Target, a DUF47 family protein from Actinomycetota: MAFRLRPHDARFGDLLAALSGHLGDGAQLLAEMLGGDPDEQRATAQRLLDVDQDAEAAAHAVLRALSAAFVTPFDRVDIYRVAWSMRMCTARMSAVADEIVLFEIAEPPAGVTDLVQLVVRAAEVTMQAVPRLGRPRLLVDPWIELTRLGKQAGQAHRRLLADITSTAKEPAELVRLTALAQSLLRVVNSFEEVAHAFQTVSVKEG

Starting minibinder: MRQYSVIYYVLKGIFRKAGSDAERARAGVREALRRNPDFRAKLAEDPEPVFPGPPEQIAIIRAVLAE

The two are predicted to dock like this:
């Protein structure tokens, strides 16, 4: 409702909201990886891949609307950046799920939970922020919170690396778990790019 | 709205890993609460809404919370 200032604004609002919903779906599926056996993990990873494909399609719909529109509700480069940064979040989440399956990480280390919690929170903050694009001064709290989550992820990632290096039983396990830890950090970093996009909109439009 | 939280999936994994080994399950729950202080706060009033699982698993969670 707050994002819908004009008919043209409503189209972009609907498209961006649809895209952001995939962030929530993806984060939920990533959390599900923590509790599943290998068969459940494979099924969940496939569902997350499907979510990422839907997010890609949703991002392309925004791009097509930008190409067709002479007038946009705010700077078209900023609309593009918001949309594509959100789309990259689902890609990074899908990559994590794929790694868990391919590397056969049936029992992820406890520190993986810490990073997944940050991803879930980041997705929630992002979804709540997208309707505020019509009132840019309300984007300040979301981008500050996403930035804070990024700092927490760096700390959680270093703790996870310390745990992995002290508990890995063989070099291949060390490599696989280190790669997983980095991929999880990249998910949160992709939400930091969303934060930067919100910040830009807030500064330019507010 | 999501049906289950990260806490639910972490606990599910702990119990799957432990199987029928109650001591291993308790140790896993204890470690999870130690690493995640927010889990303890969210489970403290009643674990059942957060983890709707078998009574024996809920009892283990309650026992660890009481420590």
């Amino acid at each position: 409702m707050a994002f819908r200032l004009r008919p043209h604004d409503a189209r972009f609002g609907d498209l961006l909201a649809a895209l952001s919903g995939h962030l929530g779906d993806g984060a939920q599926l990533l959390a599900e990886m923590l509790g599943g056996d290998p068969d459940e993990q494979r099924a969940t990873a496939q569902r997350l891949l499907d979510v990422d494909q839907d997010a890609e399609a949703a991002a392309h719909a925004v791009l097509r609307a930008l190409s067709a529109a002479f007038v946009t509700p705010f700077d078209r480069v900023d609309i593009y950046r918001v949309a594509w940064s959100m789309r990259m979040c689902t890609a990074r989440m899908s990559a994590v799920a794929d790694e868990i399956v391919l590397f056969e990480i049936a029992e992820p280390p406890a520190g993986v939970t810490d990073l997944v919690q940050l991803v879930v929170r980041a997705a929630e903050v992002t979804m709540q922020a997208v309707p505020r694009l019509g009132r840019p001064r309300l984007l300040v709290d979301p981008w500050i919170e996403l930035t804070r989550l990024g700092k927490q992820a760096g700390q959680a990632h270093r703790r996870l690396l310390a745990d992995i290096t002290s508990t890995a039983k063989e070099p291949a396990e060390l490599v696989r778990l280190t790669a997983l830890a980095q991929s999880l950090l990249r998910v949160v970093n992709s939400f930091e790019e969303v934060a930067h996009a919100f910040q830009t909109v807030s500064v330019k439009e507010g | 709205m999501r049906q289950y939280s990260v806490i639910y999936y972490v606990l599910k994994g702990i119990f799957r890993k432990a199987g029928s080994d109650a001591e291993r399950a308790r140790a896993g729950v204890r470690e999870a609460l130690r690493r995640n202080p927010d889990f303890r706060a969210k489970l403290a009033e009643d674990p059942e809404p957060v983890f709707p699982g078998p009574p024996e698993q809920i009892a283990i969670i309650r026992a660890v919370l009481a420590e």

All structures and effects on binding here are computed predictions, not measurements.

## Variant 1

Problem: The template, meaning the best binder so far, is the starting design. Would K17E/N36T make it bind worse or better?

Solution: Neither, by prediction, so the template stays. On binder helix 1, E17 trades a salt bridge to target E107 for a like-charge encounter, while loop residue 36 remains marginal. The pose shifts and binder R16 gains a hydrogen bond to target G36's backbone, perhaps compensating.

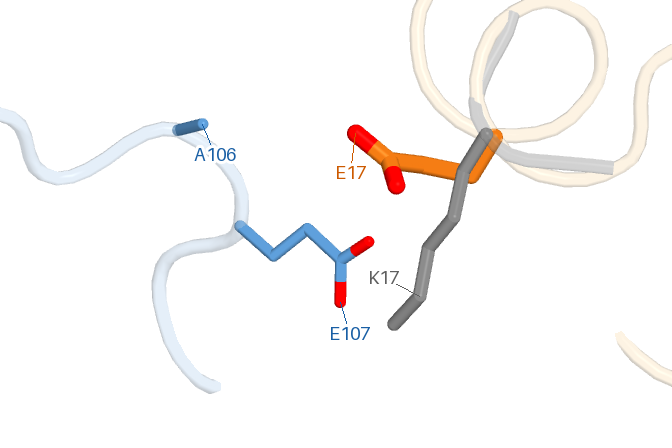
K17E near target A106 and E107, with the old side chain gray, the new orange and target residues blue. Dashes in these pictures mark polar contacts in a single prediction; a bond that most other predictions lack is treated as absent in the text.

## Variant 2

Problem: Is the binder weaker than the template after S5L?

Solution: No, it is predicted to bind better, and becomes the template. S5, on helix 1, has no stable partner. In a shifted pose, leucine rests against target Q28, A31 and V120, probably covering nonpolar surface that serine cannot reach.

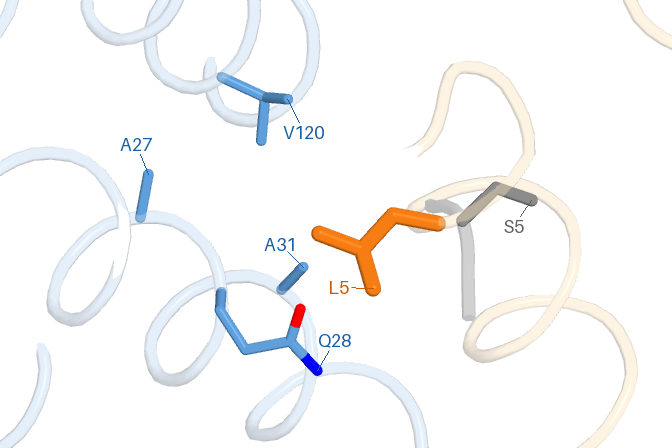
S5L with target A27, Q28, A31 and V120.

## Variant 3

Problem: Should I worry that Y9F/K12E/F39Y might wreck binding?

Solution: Yes, binding is predicted to worsen, with no reliable pose. On helix 1, F9 lacks the hydroxyl that bonds to target E32, and E12 reverses the charge that pairs with target E40. Binder F39, on helix 3, only grazes the target. No edit can be blamed individually.

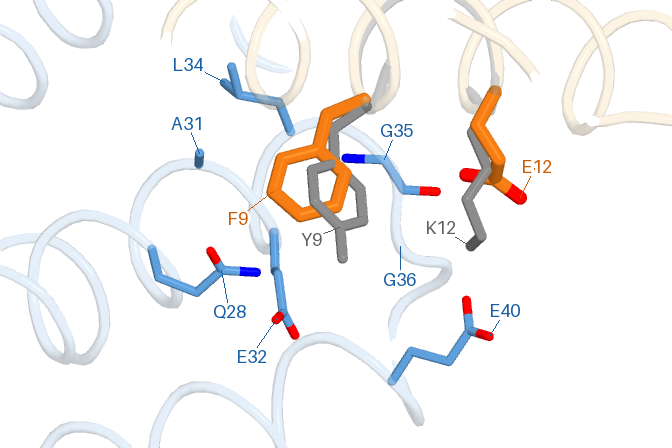
Y9F/K12E laid onto the template's pose, near target E32 and E40.

## Variant 4

Problem: Hypothetically, would R2S/L5H weaken or strengthen binding?

Solution: Neither, in the model, so the template stands. Binder S2 hydrogen-bonds to target E124. H5 bonds to target E32 and Q28's backbone but gives up leucine's contact with A31 and V120, while binder Y9 loses its bond to E32. Gains and losses may cancel.

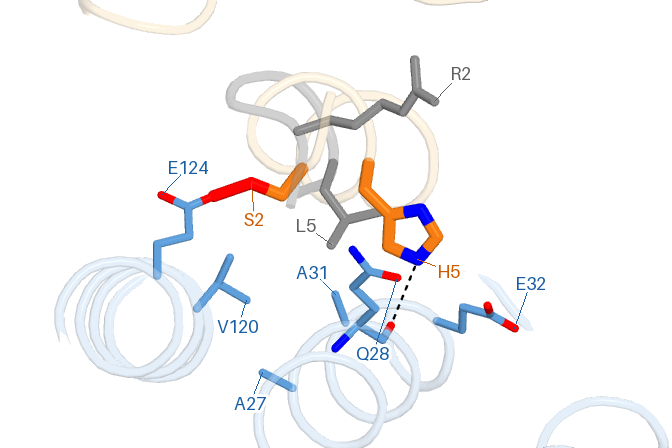
R2S/L5H with target Q28, A31, E32, V120 and E124.

## Variant 5

Problem: Does L5F/K17P/N36E leave a poorer binder than the template?

Solution: Yes, predicted binding is far worse, and no convincing pose emerges. F5 may crowd leucine's site at target Q28, A31 and V120, proline may distort helix 1, and E36 brings acid near target D114. Their effects cannot be separated.

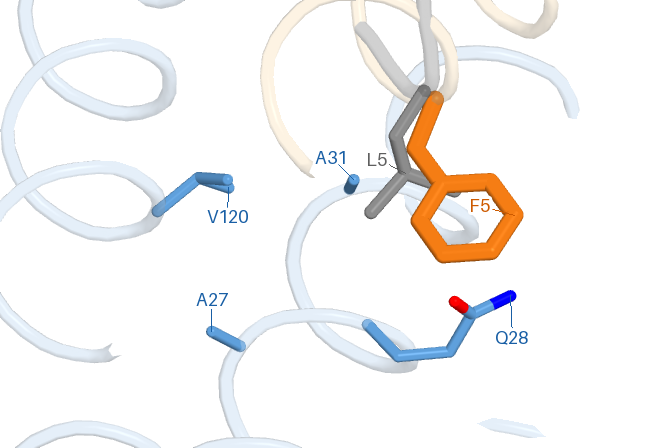
L5F laid onto the template's pose, beside target A27, Q28, A31 and V120.

## Variant 6

Problem: Is M1F a cause for concern?

Solution: No, it seems to leave predicted binding alone, and the template is unchanged. The binder's terminal M1 lies against target G24, A27 and V120, whereas F1 finds no lasting contact. The contacts do not explain why this costs so little.

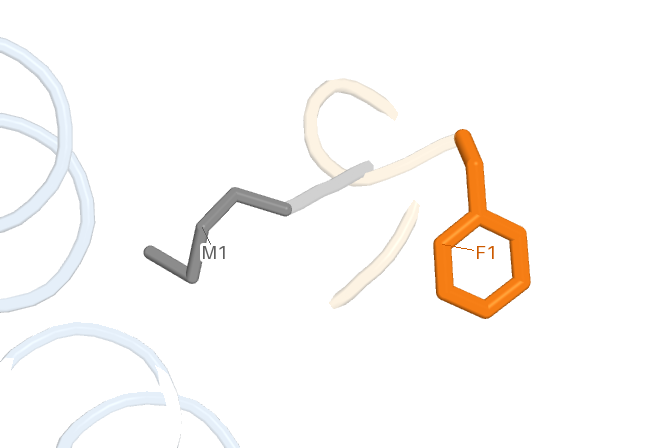
M1F, with the old binder laid onto the new pose and no target residue close enough to draw.

## Variant 7

Problem: Would R2S/Y9K/F39I make binding worse or better?

Solution: Far worse, by prediction, with no trustworthy pose. Binder R2 and F39 only brush the target, but Y9 covers target A31, E32 and G35. Losing that ring is a plausible cause, though it is not isolated.

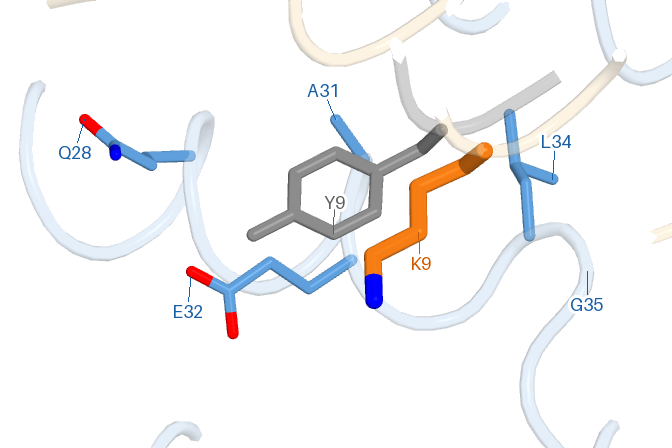
Y9K with target Q28, A31, E32, L34 and G35.

## Variant 8

Problem: Is the binder weaker than the template after M1E/K17Y/R35F?

Solution: Yes, it is predicted to bind far worse, and its placement is uncertain. E1 puts charge where methionine meets nonpolar surface, and Y17 adds bulk beside target E107. On helix 2, F35 cannot keep arginine's salt bridge to target D114. Any of these could contribute.

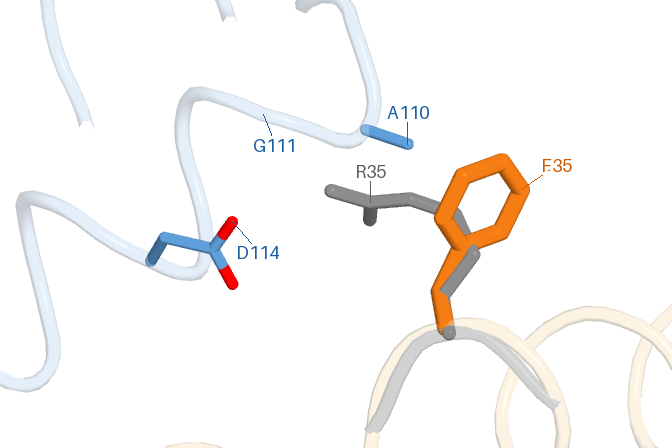
R35F laid onto the template's pose, near target A110, G111 and D114.

## Variant 9

Problem: Should I fear that G13R/K17I will spoil binding?

Solution: No, it is expected to enhance it, and becomes the template. On helix 1, G13 hardly reaches target L34 and G35, whereas R13 hydrogen-bonds to L34's backbone and leans on G35. I17 keeps the contact with target E107. Arginine's reach may help, but the edits share the credit.

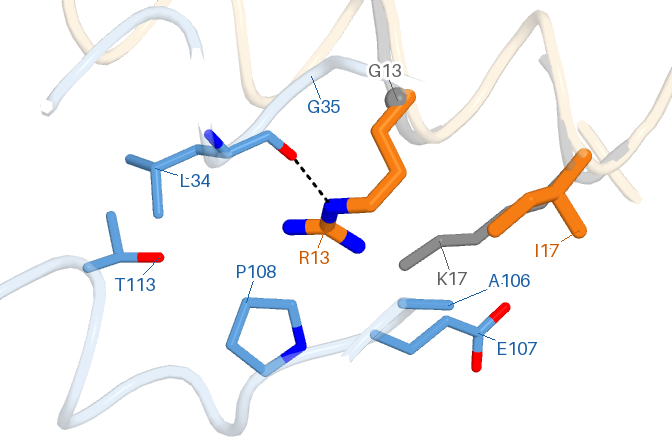
G13R/K17I with target L34, G35, E107 and P108.

## Variant 10

Problem: Hypothetically, would R2S alone hurt or help binding?

Solution: It is predicted to help, and is carried forward. Binder R2, in the terminal loop, hydrogen-bonds to target G24's backbone. S2 has no steady partner, but binder M1 now settles against target V120, A123 and E124. The smaller neighbor may free methionine in this template, although the same edit brings no net gain alongside L5H.

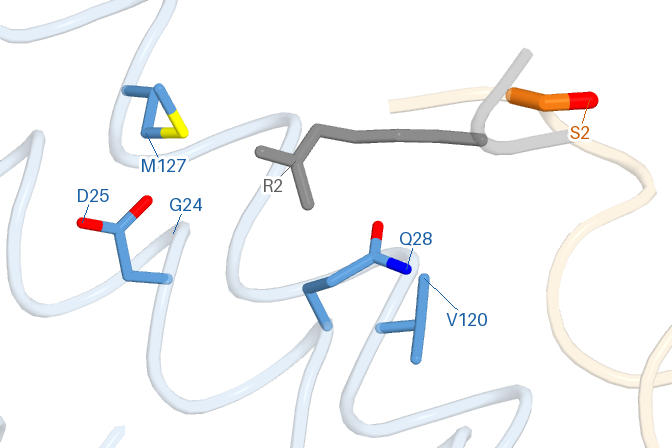
R2S with target G24, D25, Q28, V120 and M127.

## Variant 11

Problem: Does M1D/K12R/A41W leave a poorer binder than the template?

Solution: Yes, a far poorer one by prediction. D1 replaces methionine's nonpolar contacts with a negative charge near target E124, a likely liability. Binder R12 only skims target G35 and E40, and W41 on helix 3 stays clear. Salt bridges from binder R24 to target E107 and binder R35 to target D114 also disappear.

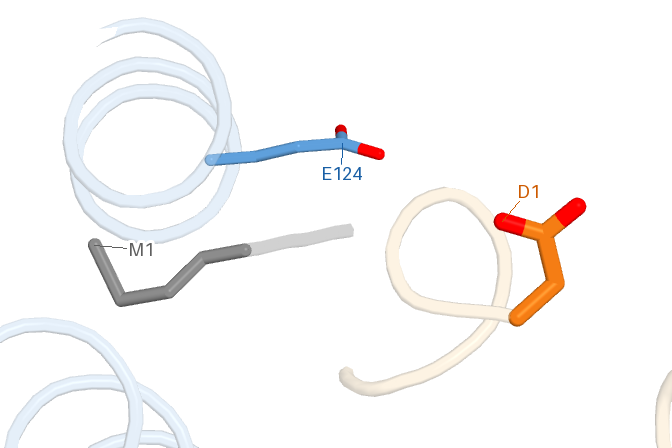
M1D near target E124, with the old binder laid onto the new pose.

## Variant 12

Problem: Should I worry about V6K/Y9F/R13M?

Solution: Yes, predicted binding falls sharply, leaving no dependable pose. All sit on helix 1. K6 puts charge where valine meets target V116 and Q117, F9 cannot hydrogen-bond to target E32, and M13 cannot replace arginine's bond to target L34's backbone. Which matters most is unknown.

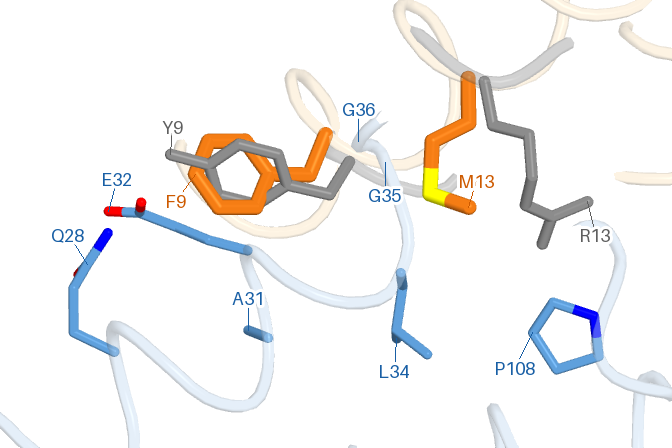
Y9F/R13M laid onto the template's pose, near target E32, L34, G35 and P108.

## Variant 13

Problem: Would I17K/A22P/P47L make binding worse or better?

Solution: Worse, in the model. Binder K17 forms a salt bridge to target E107, but binder R24 loses its own, and binder R13 leaves target P108. Positions 22, on helix 2, and 47, in a loop, have no steady target contact, though they could affect the fold.

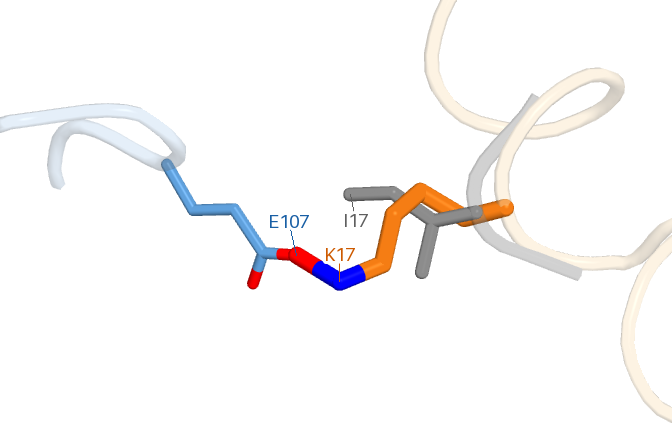
I17K with target E107.

## Variant 14

Problem: Is the binder weaker than the template after I7G/G28E/N36D?

Solution: No, it is predicted to bind better, and becomes the template. Unlike N36, the binder's loop residue D36 hydrogen-bonds to target Q117. Binder V6 gains contact with target L34, and binder K12 pairs with target E40 again. Positions 7 and 28, on helices 1 and 2, have no stable target partners, but indirect contributions remain possible.

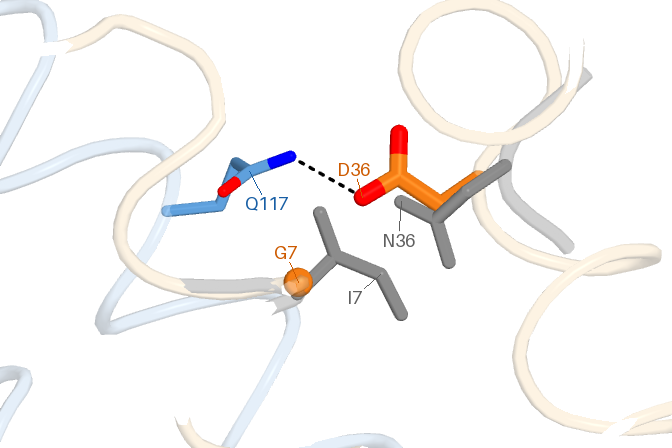
I7G/N36D with target Q117.

## Variant 15

Problem: Is I17K alone a cause for concern?

Solution: Yes, binding is predicted to worsen. Lysine again bridges to target E107, but binder K12 loses its bridge to target E40 and binder R13 loses contact with target P108. Isoleucine may seat helix 1 better, outweighing a local charge pair.

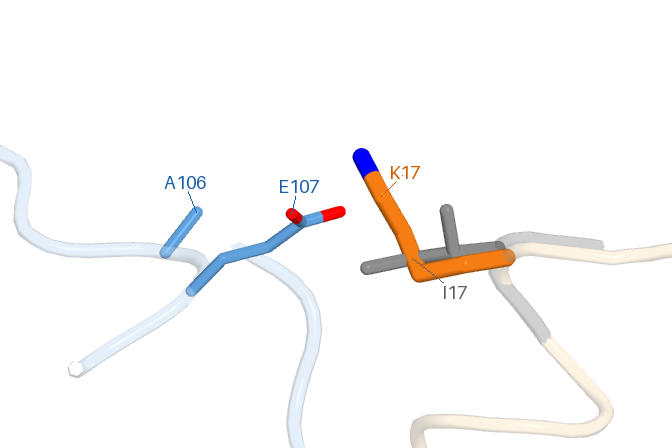
I17K with target A106 and E107.

## Variant 16

Problem: Hypothetically, would M1W/V10S/I17W weaken or strengthen binding?

Solution: It is predicted to weaken it greatly. W1 keeps target G24 and V120 but loses A27, A123 and E124. S10, on helix 1, only grazes target T113, where valine sits snugly. W17 adds target A106, yet binder K12's salt bridge and R13's backbone bond vanish. The rings may fit poorly, but no edit is isolated.

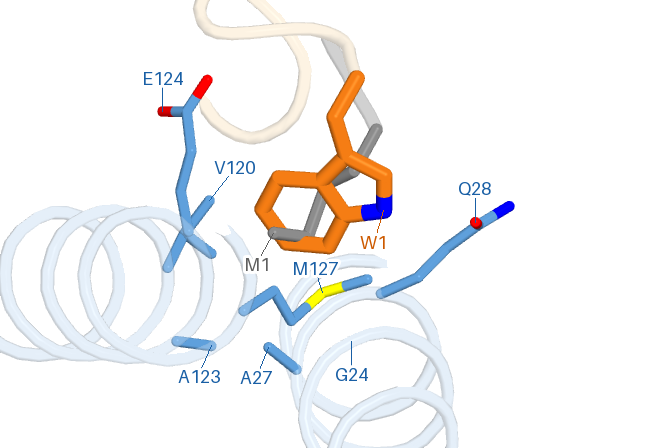
M1W with target G24, A27, V120, A123 and E124.

## What the target wants

The best design, variant 14, carries R2S/S5L/I7G/G13R/K17I/G28E/N36D and is predicted to bind far better than the start, with a confidently modelled interface.

Final sequence: MSQYLVGYYVLKRIFRIAGSDAERARAEVREALRRDPDFRAKLAEDPEPVFPGPPEQIAIIRAVLAE

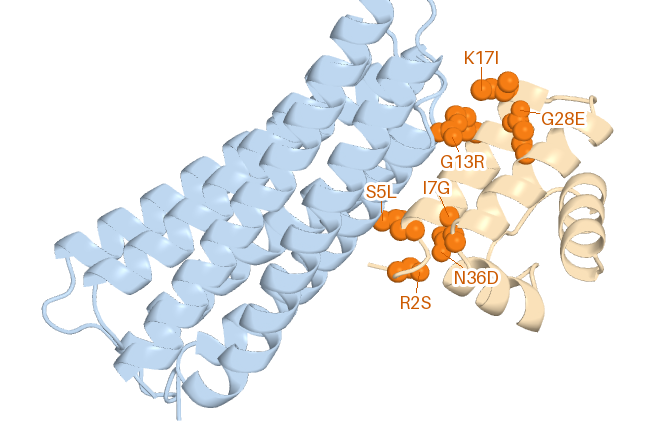
The final complex, with the target pale blue, the binder pale orange and side chains that differ from the start as orange spheres.

The predictions favor a nonpolar stripe along the binder's terminus and helix 1: M1 at target V120 and A123, L5 at Q28 and A31, V6 at L34 and V116, and V10 at T113. Binder Y9 supplies both a ring and a hydrogen bond to target E32. Single edits support leucine over serine at 5, serine over arginine at 2, and isoleucine over lysine at 17.

Around this stripe, the models favor long basic side chains: binder K12, R24 and R35 pair with target E40, E107 and D114, while binder R13 and R16 bond to the target backbone from L34 to G36. Binder D36 accepts a hydrogen bond from target Q117.

On the weaker evidence of combined edits, the predictions argue against acids at binder position 1, replacing Y9, and proline or large rings at 17. They also discourage adding a salt bridge at the expense of contacts elsewhere.